Substitutions in a minibinder against MlaC

The target is the probable phospholipid-binding protein MlaC from Alteromonadaceae. Its binding site is a largely nonpolar surface of helices, strands and loops, bordered by polar and charged residues.

Target sequence: MKHLTRIFSAALILVFSSVATAEETNPYKLLEDVASETFARIKDQHADIQKNPEILRDIIEQDLLPYIDYNFAALKVLGKHFRTVPKDKIPEFIQVFRQYLITTYALALTYYNGQEVVFQPLRDEPEDKTATVRAVVKEDGRPDIKISFKLRKNTKTNEWKAYDMVAEGISLLSSKQSEYESILRQDGIQKVIDIMKEKINQPITLEHSEEKS

The starting design is a 73-residue minibinder that meets the site with two helices.

Starting sequence: DSDDDDDDDPFLSPKGFLFFLFLLFLIKFFADLLKGDDPNGGFSPEERKRIRRLMRRFRSFIRRAQKKKKKKQ

The predicted pose of the binder on its target:
């Protein structure tokens, strides 16, 4: 028993160190890993999701959220107001922003019903601490939809995480910052927190009528 | 009830699934953004119009993908 325990411990340490070092250079593998893990879990838990769609929050939190730099994204949403908001409110804002992302992805996932898209990755050159992963979503006879992800690397852990999505030149991060800029200026951070809490309190349901335009 | 077998191999579609999820997320995200409680939010009319056009493109794409799925059934 001691010999096997020591072997497993040593192997685990070596594997972890190798993975951490290797992961620093491959943001495209991050997207592949997220896709495979999330898709496999949804397929595996299909029956449970039908009975209790709220587990989609857990799936997003477990499989997608670890690859999102929501701390960094939340602070960038505050923009210049980061310097003036009460510092003791920042952890609550980050927590609520995190839950907002979980809720919004979970709600979006309720519309997935086996549809597929064809996409083509475009080659990008990563920089030392940042990367942009670009792709196009293709449909025959129609213009491509351009999507890119902005990632940053934590230099202590060598982990890449996404902090922004840009669709047809429109940044989600910048859009959210613009949405809250006047509210932060006029009403303060607590109002923004309360608004996001309302959005979080939506039930996750699978019942959909056809969407109206 | 769907009589869908898994002829649409999930390993052939994991990245397709992920990008479809991203399109759905973008629609929900921008719909929430445009419905904001403050009509005087930090968006110009031009920015709002641009976002609405983008959402129409995404909704049309989703609708066509949904139609294609229904035809296979």
């Amino acid at each position: 028993m001691k010999h096997l325990t020591r072997i497993f411990s040593a192997a685990l340490i070596l594997v972890f160190s190798s993975v951490a070092t290797a992961e620093e250079t491959n943001p495209y593998k991050l997207l592949e890993d997220v896709a495979s893990e999330t898709f496999a879990r949804i397929k595996d838990q299909h029956a449970d999701i039908q009975k209790n769609p709220e587990i989609l929050r857990d799936i997003i939190e477990q499989d997608l959220l670890p690859y999102i730099d929501y701390n960094f994204a939340a602070l960038k949403v505050l923009g210049k107001h980061f310097r003036t908001v009460p510092k003791d409110k920042i952890p609550e804002f980050i927590q609520v922003f995190r839950q907002y992302l979980i809720t919004t992805y979970a709600l979006a996932l309720t519309y997935y019903n086996g549809q597929e898209v064809v996409f083509q990755p475009l080659r990008d050159e990563p920089e030392d601490k940042t990367a942009t992963v670009r792709a196009v979503v293709k449909e025959d006879g129609r213009p491509d939809i351009k999507i890119s992800f902005k990632l940053r690397k934590n230099t202590k852990t060598n982990e890449w995480k996404a902090y922004d999505m840009v669709a047809e030149g429109i940044s989600l991060l910048s859009s959210k910052q613009s949405e809250y800029e006047s509210i932060l200026r006029q009403d303060g951070i607590q109002k923004v927190i309360d608004i996001m809490k309302e959005k979080i309190n939506q039930p996750i349901t699978l019942e959909h009528s056809e969407e109206k335009s | 009830d769907s009589d869908d077998d898994d002829d649409d191999d999930p390993f052939l579609s994991p990245k397709g699934f992920l990008f479809f999820l991203f399109l759905l997320f973008l629609i929900k995200f921008f719909a929430d953004l445009l419905k904001g409680d403050d009509p005087n939010g930090g968006f110009s009319p031009e920015e709002r119009k641009r976002i609405r056009r983008l959402m129409r493109r995404f909704r049309s794409f989703i609708r066509r993908a949904q139609k294609k799925k229904k035809k296979k059934q």

All structures and binding effects described here are computed predictions, not laboratory measurements. Each mutant is made from the running best, and its substitutions carry forward only if it improves on that design.

Q: I need a binder at least as good as the running best. Does the D4W and Q66E mutant clear that bar?

A: Yes, it is predicted to match it. Binder position 4, in a loop, has no lasting target contact with either side chain. In helix 2, E66 rests against target Q115, which the glutamine only grazes, for no evident gain.

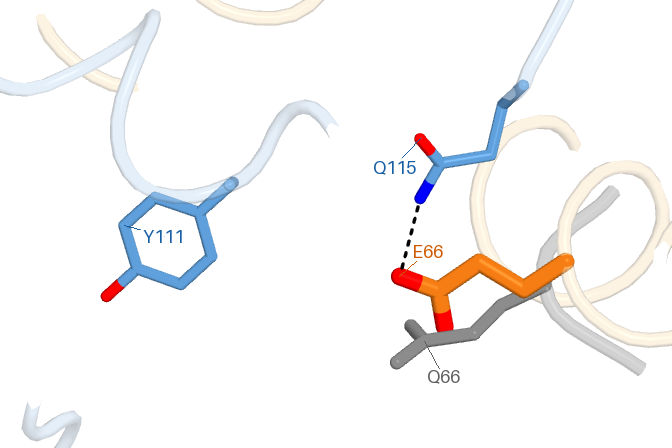
Q66E near target Y111 and Q115, with the old side chain gray, the new one orange and target residues blue. Dashes in these pictures mark polar contacts in a single prediction; only those that persist from model to model count as bonds in the text.

Q: Suppose D4W and P14E were present. Would this become a poorer binder?

A: Yes, a far poorer one in the model. Binder P14, in helix 1, sits against target A35, S36 and F39, whereas glutamate finds no stable partner. D4W is tolerated in the previous mutant, so P14E is the likely cause, perhaps because a charge suits this uncharged patch badly.

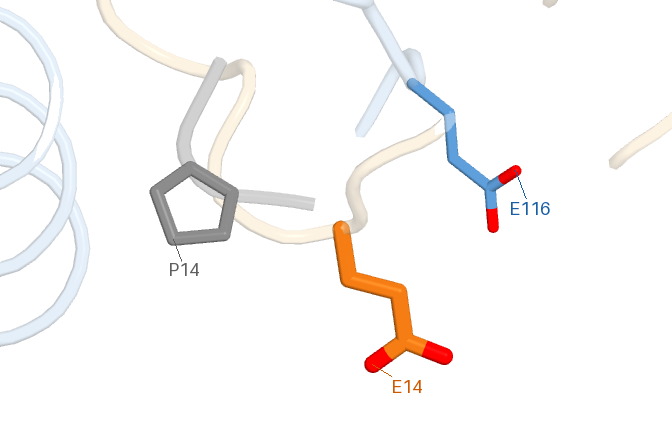
P14E with target E116, the old binder laid onto the new pose.

Q: Can I order D6A with F17S without worrying about losing binding?

A: Yes, predicted binding holds steady. Binder loop position 6 stays unengaged. In helix 1, serine gives up the ring's contacts with target T38, I42 and L109, but hydrogen bonds to target Y112 and the Q115 backbone, which may compensate.

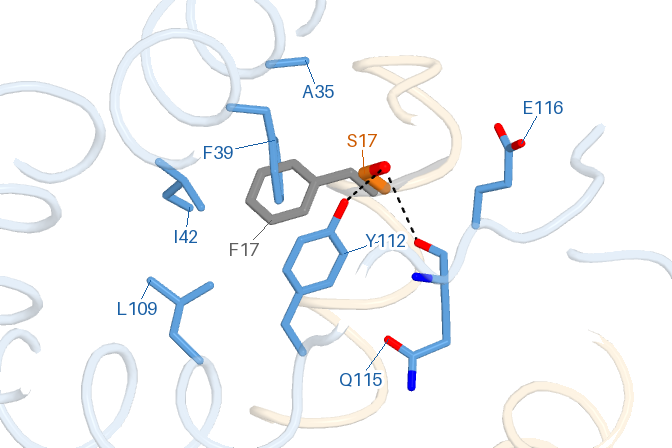
F17S among target F39, I42, L109, Y112 and Q115.

Q: Does F19M with F30L at least equal the running best?

A: No, it is predicted to fall far short. Both lie in helix 1. Binder M19 keeps target F119 and F149, trading A135 for V117 and V137. Binder L30 loses target I170 and only brushes L172. That lost nonpolar cover may be the cost, though this pair alone cannot show it.

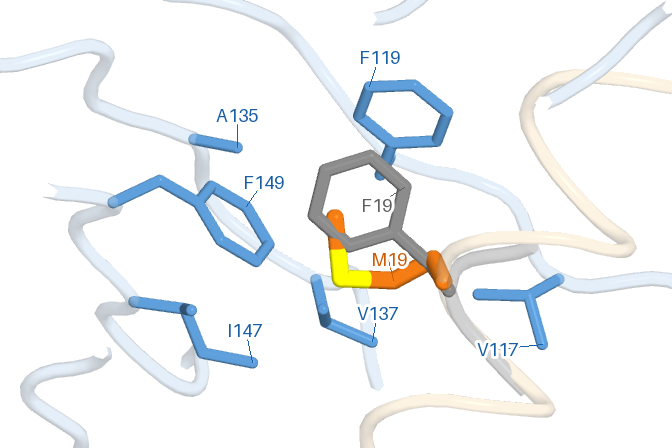
F19M among target V117, F119, A135, V137 and F149.

Q: Suppose F58L and F61Y were present. Would binding be poorer?

A: No, it is predicted to be better, and this mutant becomes the running best. In helix 2, L58 keeps target I145 but releases A167. Binder Y61 leaves target I145, stays on V117, V137 and E139, and adds a hydrogen bond to the V118 backbone. The smaller leucine or the new hydroxyl could be helping; neither is tested alone.

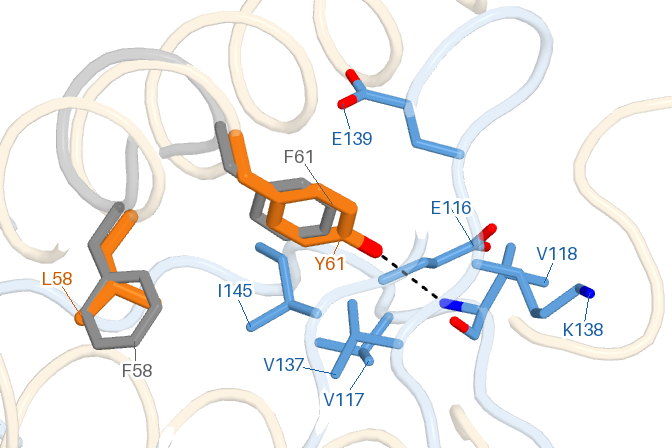
F58L and F61Y near target V117, V118, V137, E139 and I145.

Q: Can I order F11Y with F29A and expect to keep binding?

A: No, predicted binding drops. Binder loop residue 11 shifts from target K43 to F39. In helix 1, alanine at 29 keeps target L172 but no longer reaches Y100 or K176, so the missing ring is a plausible cause.

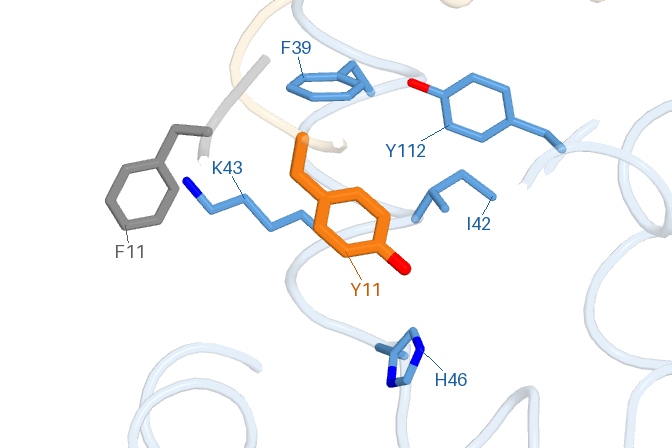
F11Y near target F39, I42 and K43.

Q: I need to match the running best or beat it. Does I51Y with L54N manage that?

A: No, it is predicted to fall far short. In helix 2, I51 and L54 both cover target I170, and the leucine also meets target A167 and E168. The mutant cannot be placed reliably, so its contacts are unknown. A bulky ring and a polar amide may fit poorly where two aliphatic side chains sit.

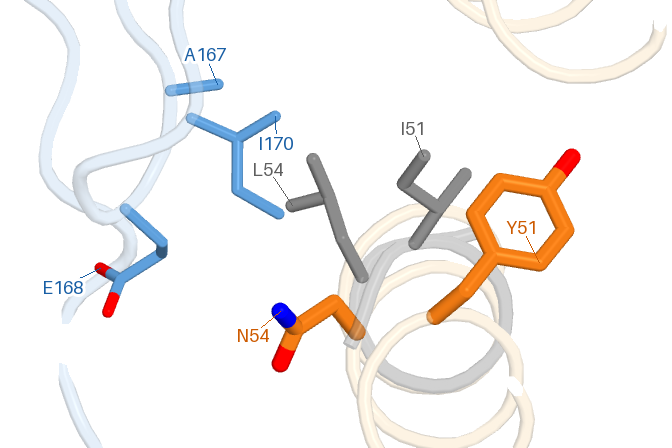
I51Y and L54N laid onto the earlier design's pose, beside target A167, E168 and I170.

Q: With K28I and Y61V present, would this be a poorer binder?

A: No, it is modelled as about equally good. In helix 1, I28 keeps target T104 and L107 and adds A108. Binder V61 still meets target V117, V137 and E139 without the backbone hydrogen bond, suggesting that bond is dispensable.

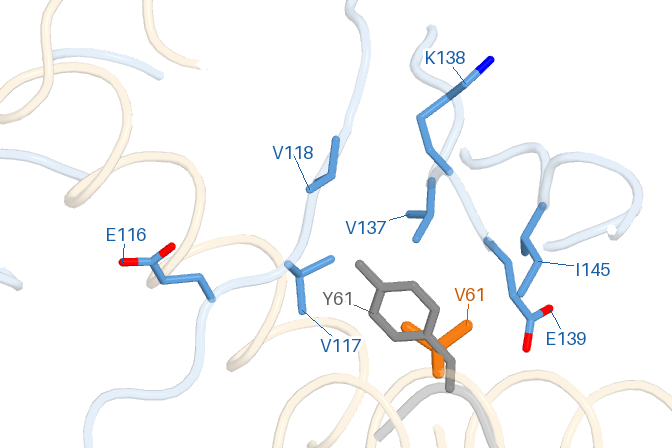
Y61V near target V117, V118, V137 and E139.

Q: Can I order F11M with Y61Q without sacrificing binding?

A: Yes, binding is expected to hold. Binder M11 leaves target K43 and just skims E116. Binder Q61 keeps the tyrosine's packing partners, while its hydrogen bond moves from the backbone of target V118 to that of K138.

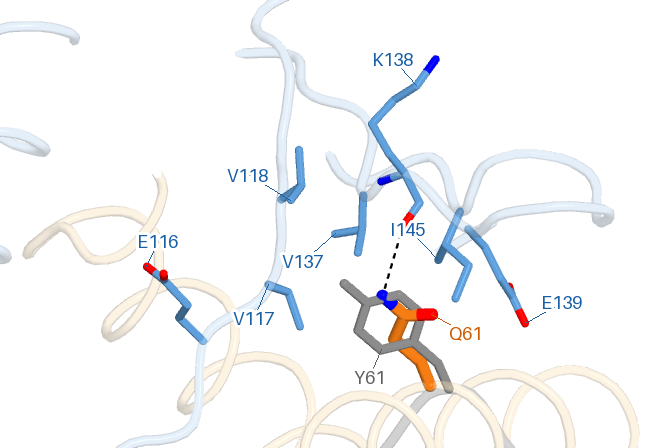
Y61Q near target V117, V118, V137, K138 and E139.

Q: If the running best is my bar, does P14Q with L26I clear it?

A: Yes, the two are level in the prediction. Binder Q14 keeps target A35, S36 and F39, so proline itself seems unnecessary. Further along helix 1, I26, as nonpolar as leucine, preserves the contacts with target M165, A167 and L172.

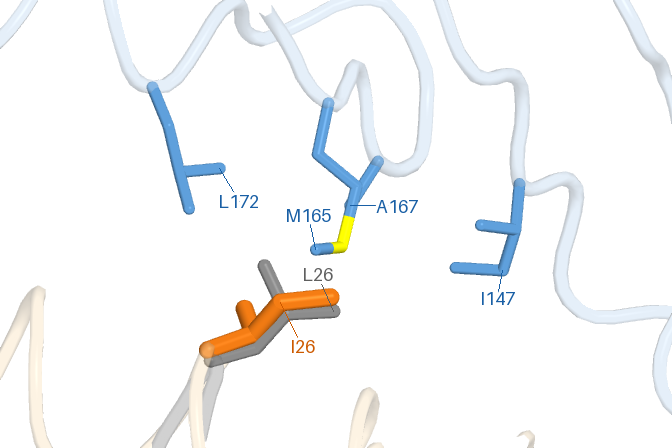
L26I near target M165, A167 and L172.

Q: Suppose P14R and L58A were present. Would binding suffer?

A: Yes, predicted binding is much poorer. Binder R14 loses target A35 and brings a charge against S36 and F39. Binder A58 hardly reaches target I145, which leucine covers. Either the charge or the lost bulk could be responsible.

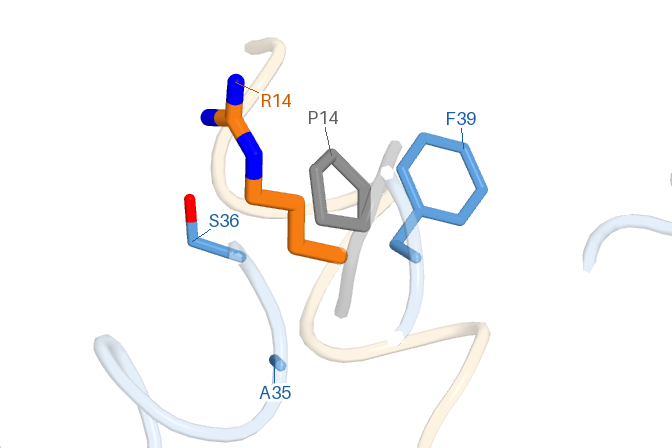
P14R beside target A35, S36 and F39.

Q: Can I order F19M with K69G without worrying about binding?

A: Yes, computed binding stays about the same. Flexible binder M19 trades target A135 for V137 while keeping V117, F119 and F149. In helix 2, G69 gives up the lysine's contact with target G114. Tolerance of F19M here points to F30L as the likelier cause of their earlier joint loss.

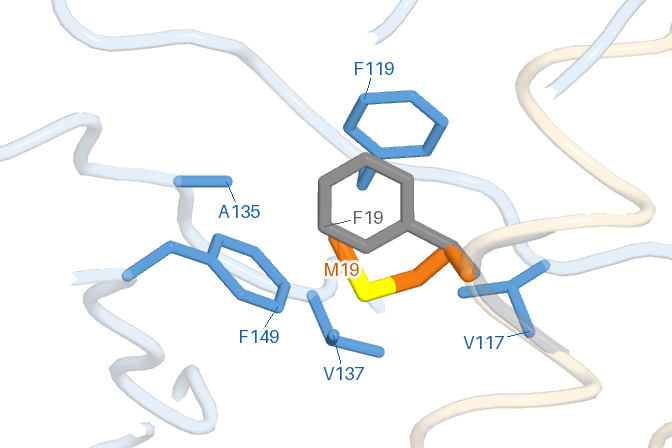
F19M beside target V117, F119, A135, V137 and F149.

Q: Does F22Y with F43E measure up to the running best?

A: No, it is predicted to fall short. In helix 1, Y22 keeps target Y105, F149 and M165, though it must accommodate an extra hydroxyl. In the binder's connecting loop, E43 loses target S175 and lies close to E179. Repulsion between these glutamates may explain the drop.

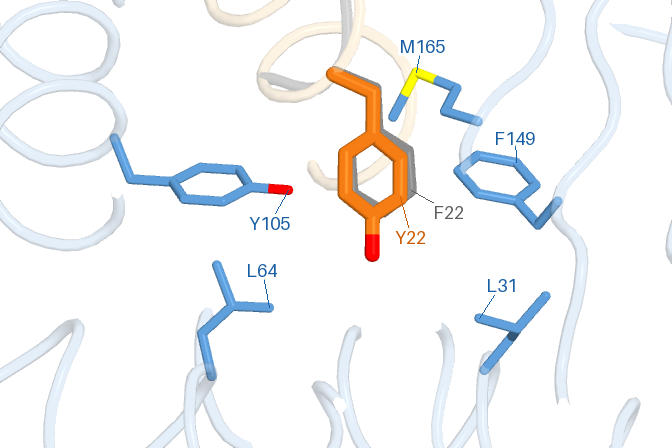
F22Y among target L31, L64, Y105, F149 and M165.

Q: If F19Y and Y61S were present, would the binder be poorer?

A: No, about as good as before in the model. Binder Y19 keeps target F119, A135 and F149 but loses V117. Binder S61 exchanges the ring's packing and backbone bond for a hydrogen bond to target E139, so bulk there appears optional.

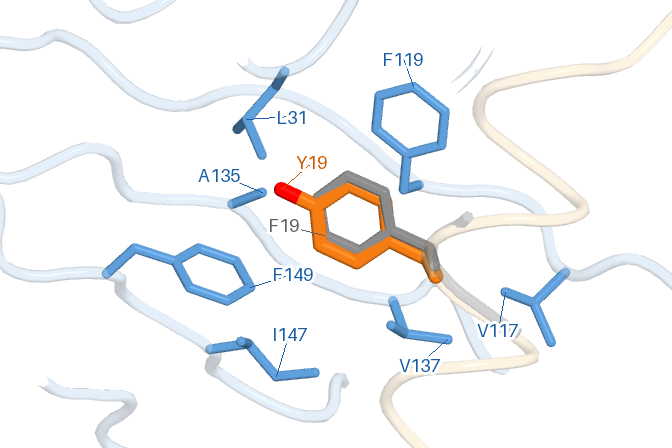
F19Y among target V117, F119, A135 and F149.

Q: Can I order F19M with F22Q without losing binding?

A: Yes, binding is predicted to improve, making this the running best. Binder M19 again trades target A135 for V137. Binder Q22 keeps the ring's contacts with target Y105, F149 and M165 and adds a hydrogen bond to Y105. Since F19M brings no gain alongside K69G, the amide's pairing with that tyrosine is the likelier explanation, though the substitutions may act together.

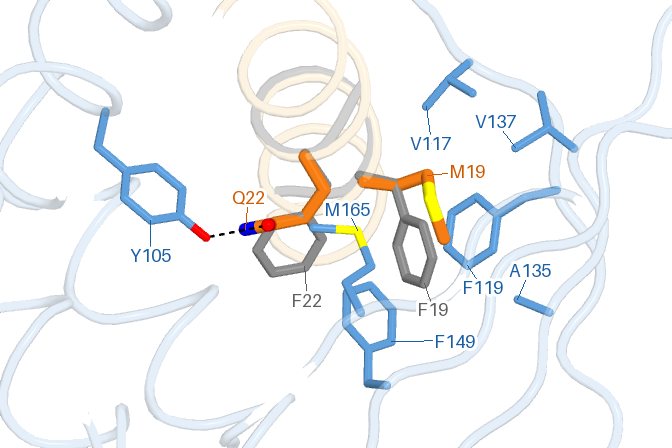
F19M and F22Q near target Y105, F119, V137, F149 and M165.

Q: I need at least the running best's binding. Does L33A with Q66E deliver it?

A: Yes, it is expected to match it. In helix 1, A33 loses the leucine's hold on target S175 and only grazes K176 and E179, suggesting this polar edge gains little from leucine. Binder residue 66 hydrogen bonds to target Q115 either way.

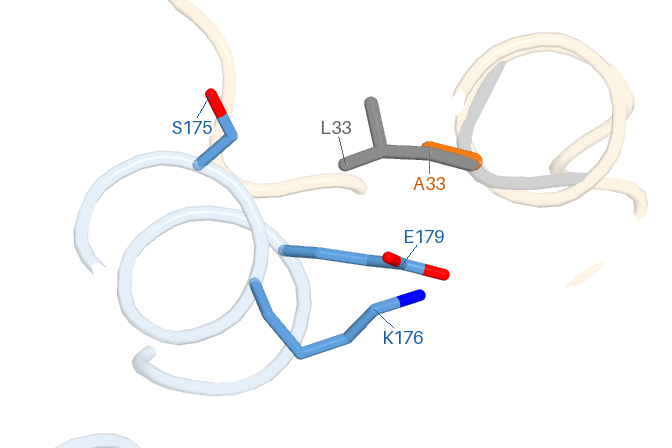
L33A beside target S175, K176 and E179.

Q: Suppose F17M and F29Q were present. Would this become a poorer binder?

A: Yes, a poorer one by prediction. Binder M17 loses target L109 but keeps its other partners. Binder Q29 stays on target Y100 and L172 and hydrogen bonds to Y100 and K176. Because binder position 17 tolerates even serine, the likelier problem is that these bonds cannot replace the ring at 29.

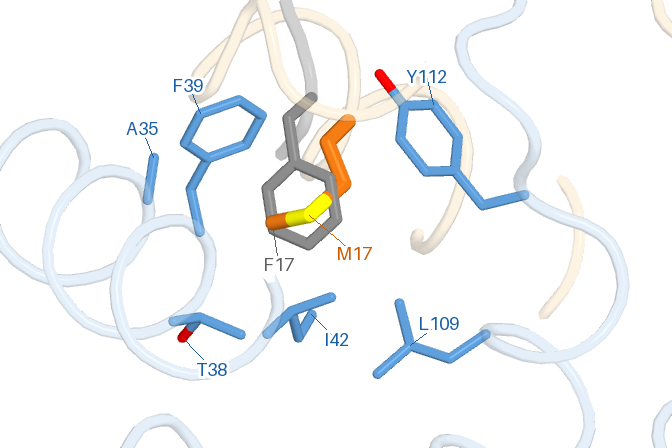
F17M among target T38, F39, I42, L109 and Y112.

The overall best carries F19M, F22Q, F58L and F61Y. It is predicted to bind better than the start, with a confidently modelled interface.

Final sequence: DSDDDDDDDPFLSPKGFLMFLQLLFLIKFFADLLKGDDPNGGFSPEERKRIRRLMRRLRSYIRRAQKKKKKKQ

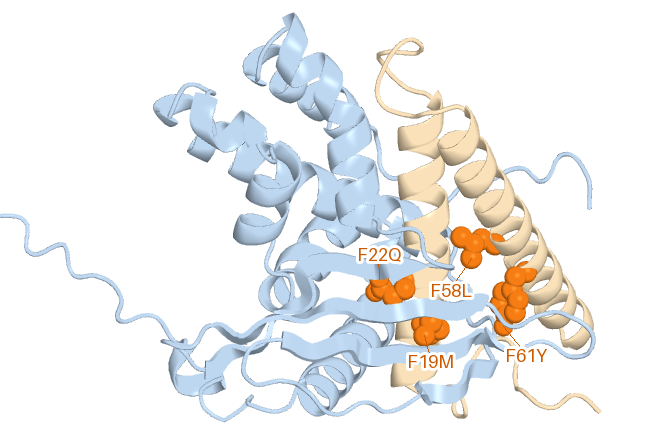
The final complex, with the target pale blue, the binder pale orange and side chains that differ from the start as orange spheres.

The predictions favor a mostly nonpolar helix 1, with binder F20, L21, L24 and F25 covering the target from T104 to V117, although these go untested. At binder position 22 they favor glutamine, bonding to target Y105, alongside methionine at 19. Phenylalanines at binder 29, 30 and 43 appear worth keeping against target Y100 and the I170 to E179 stretch. Helix 2 seems to need aliphatic side chains at 51 and 54 against target I170, and does best with L58 on target I145, paired with binder Y61. Binder positions 17, 19, 33 and 61 are comparatively forgiving.

Because substitutions come in pairs, the cautions are inferences too. The predictions favor avoiding charge at binder position 14, loss of the rings at 29 and 30, alanine at 58, tyrosine at 51 with asparagine at 54, and an acid at 43 beside target E179.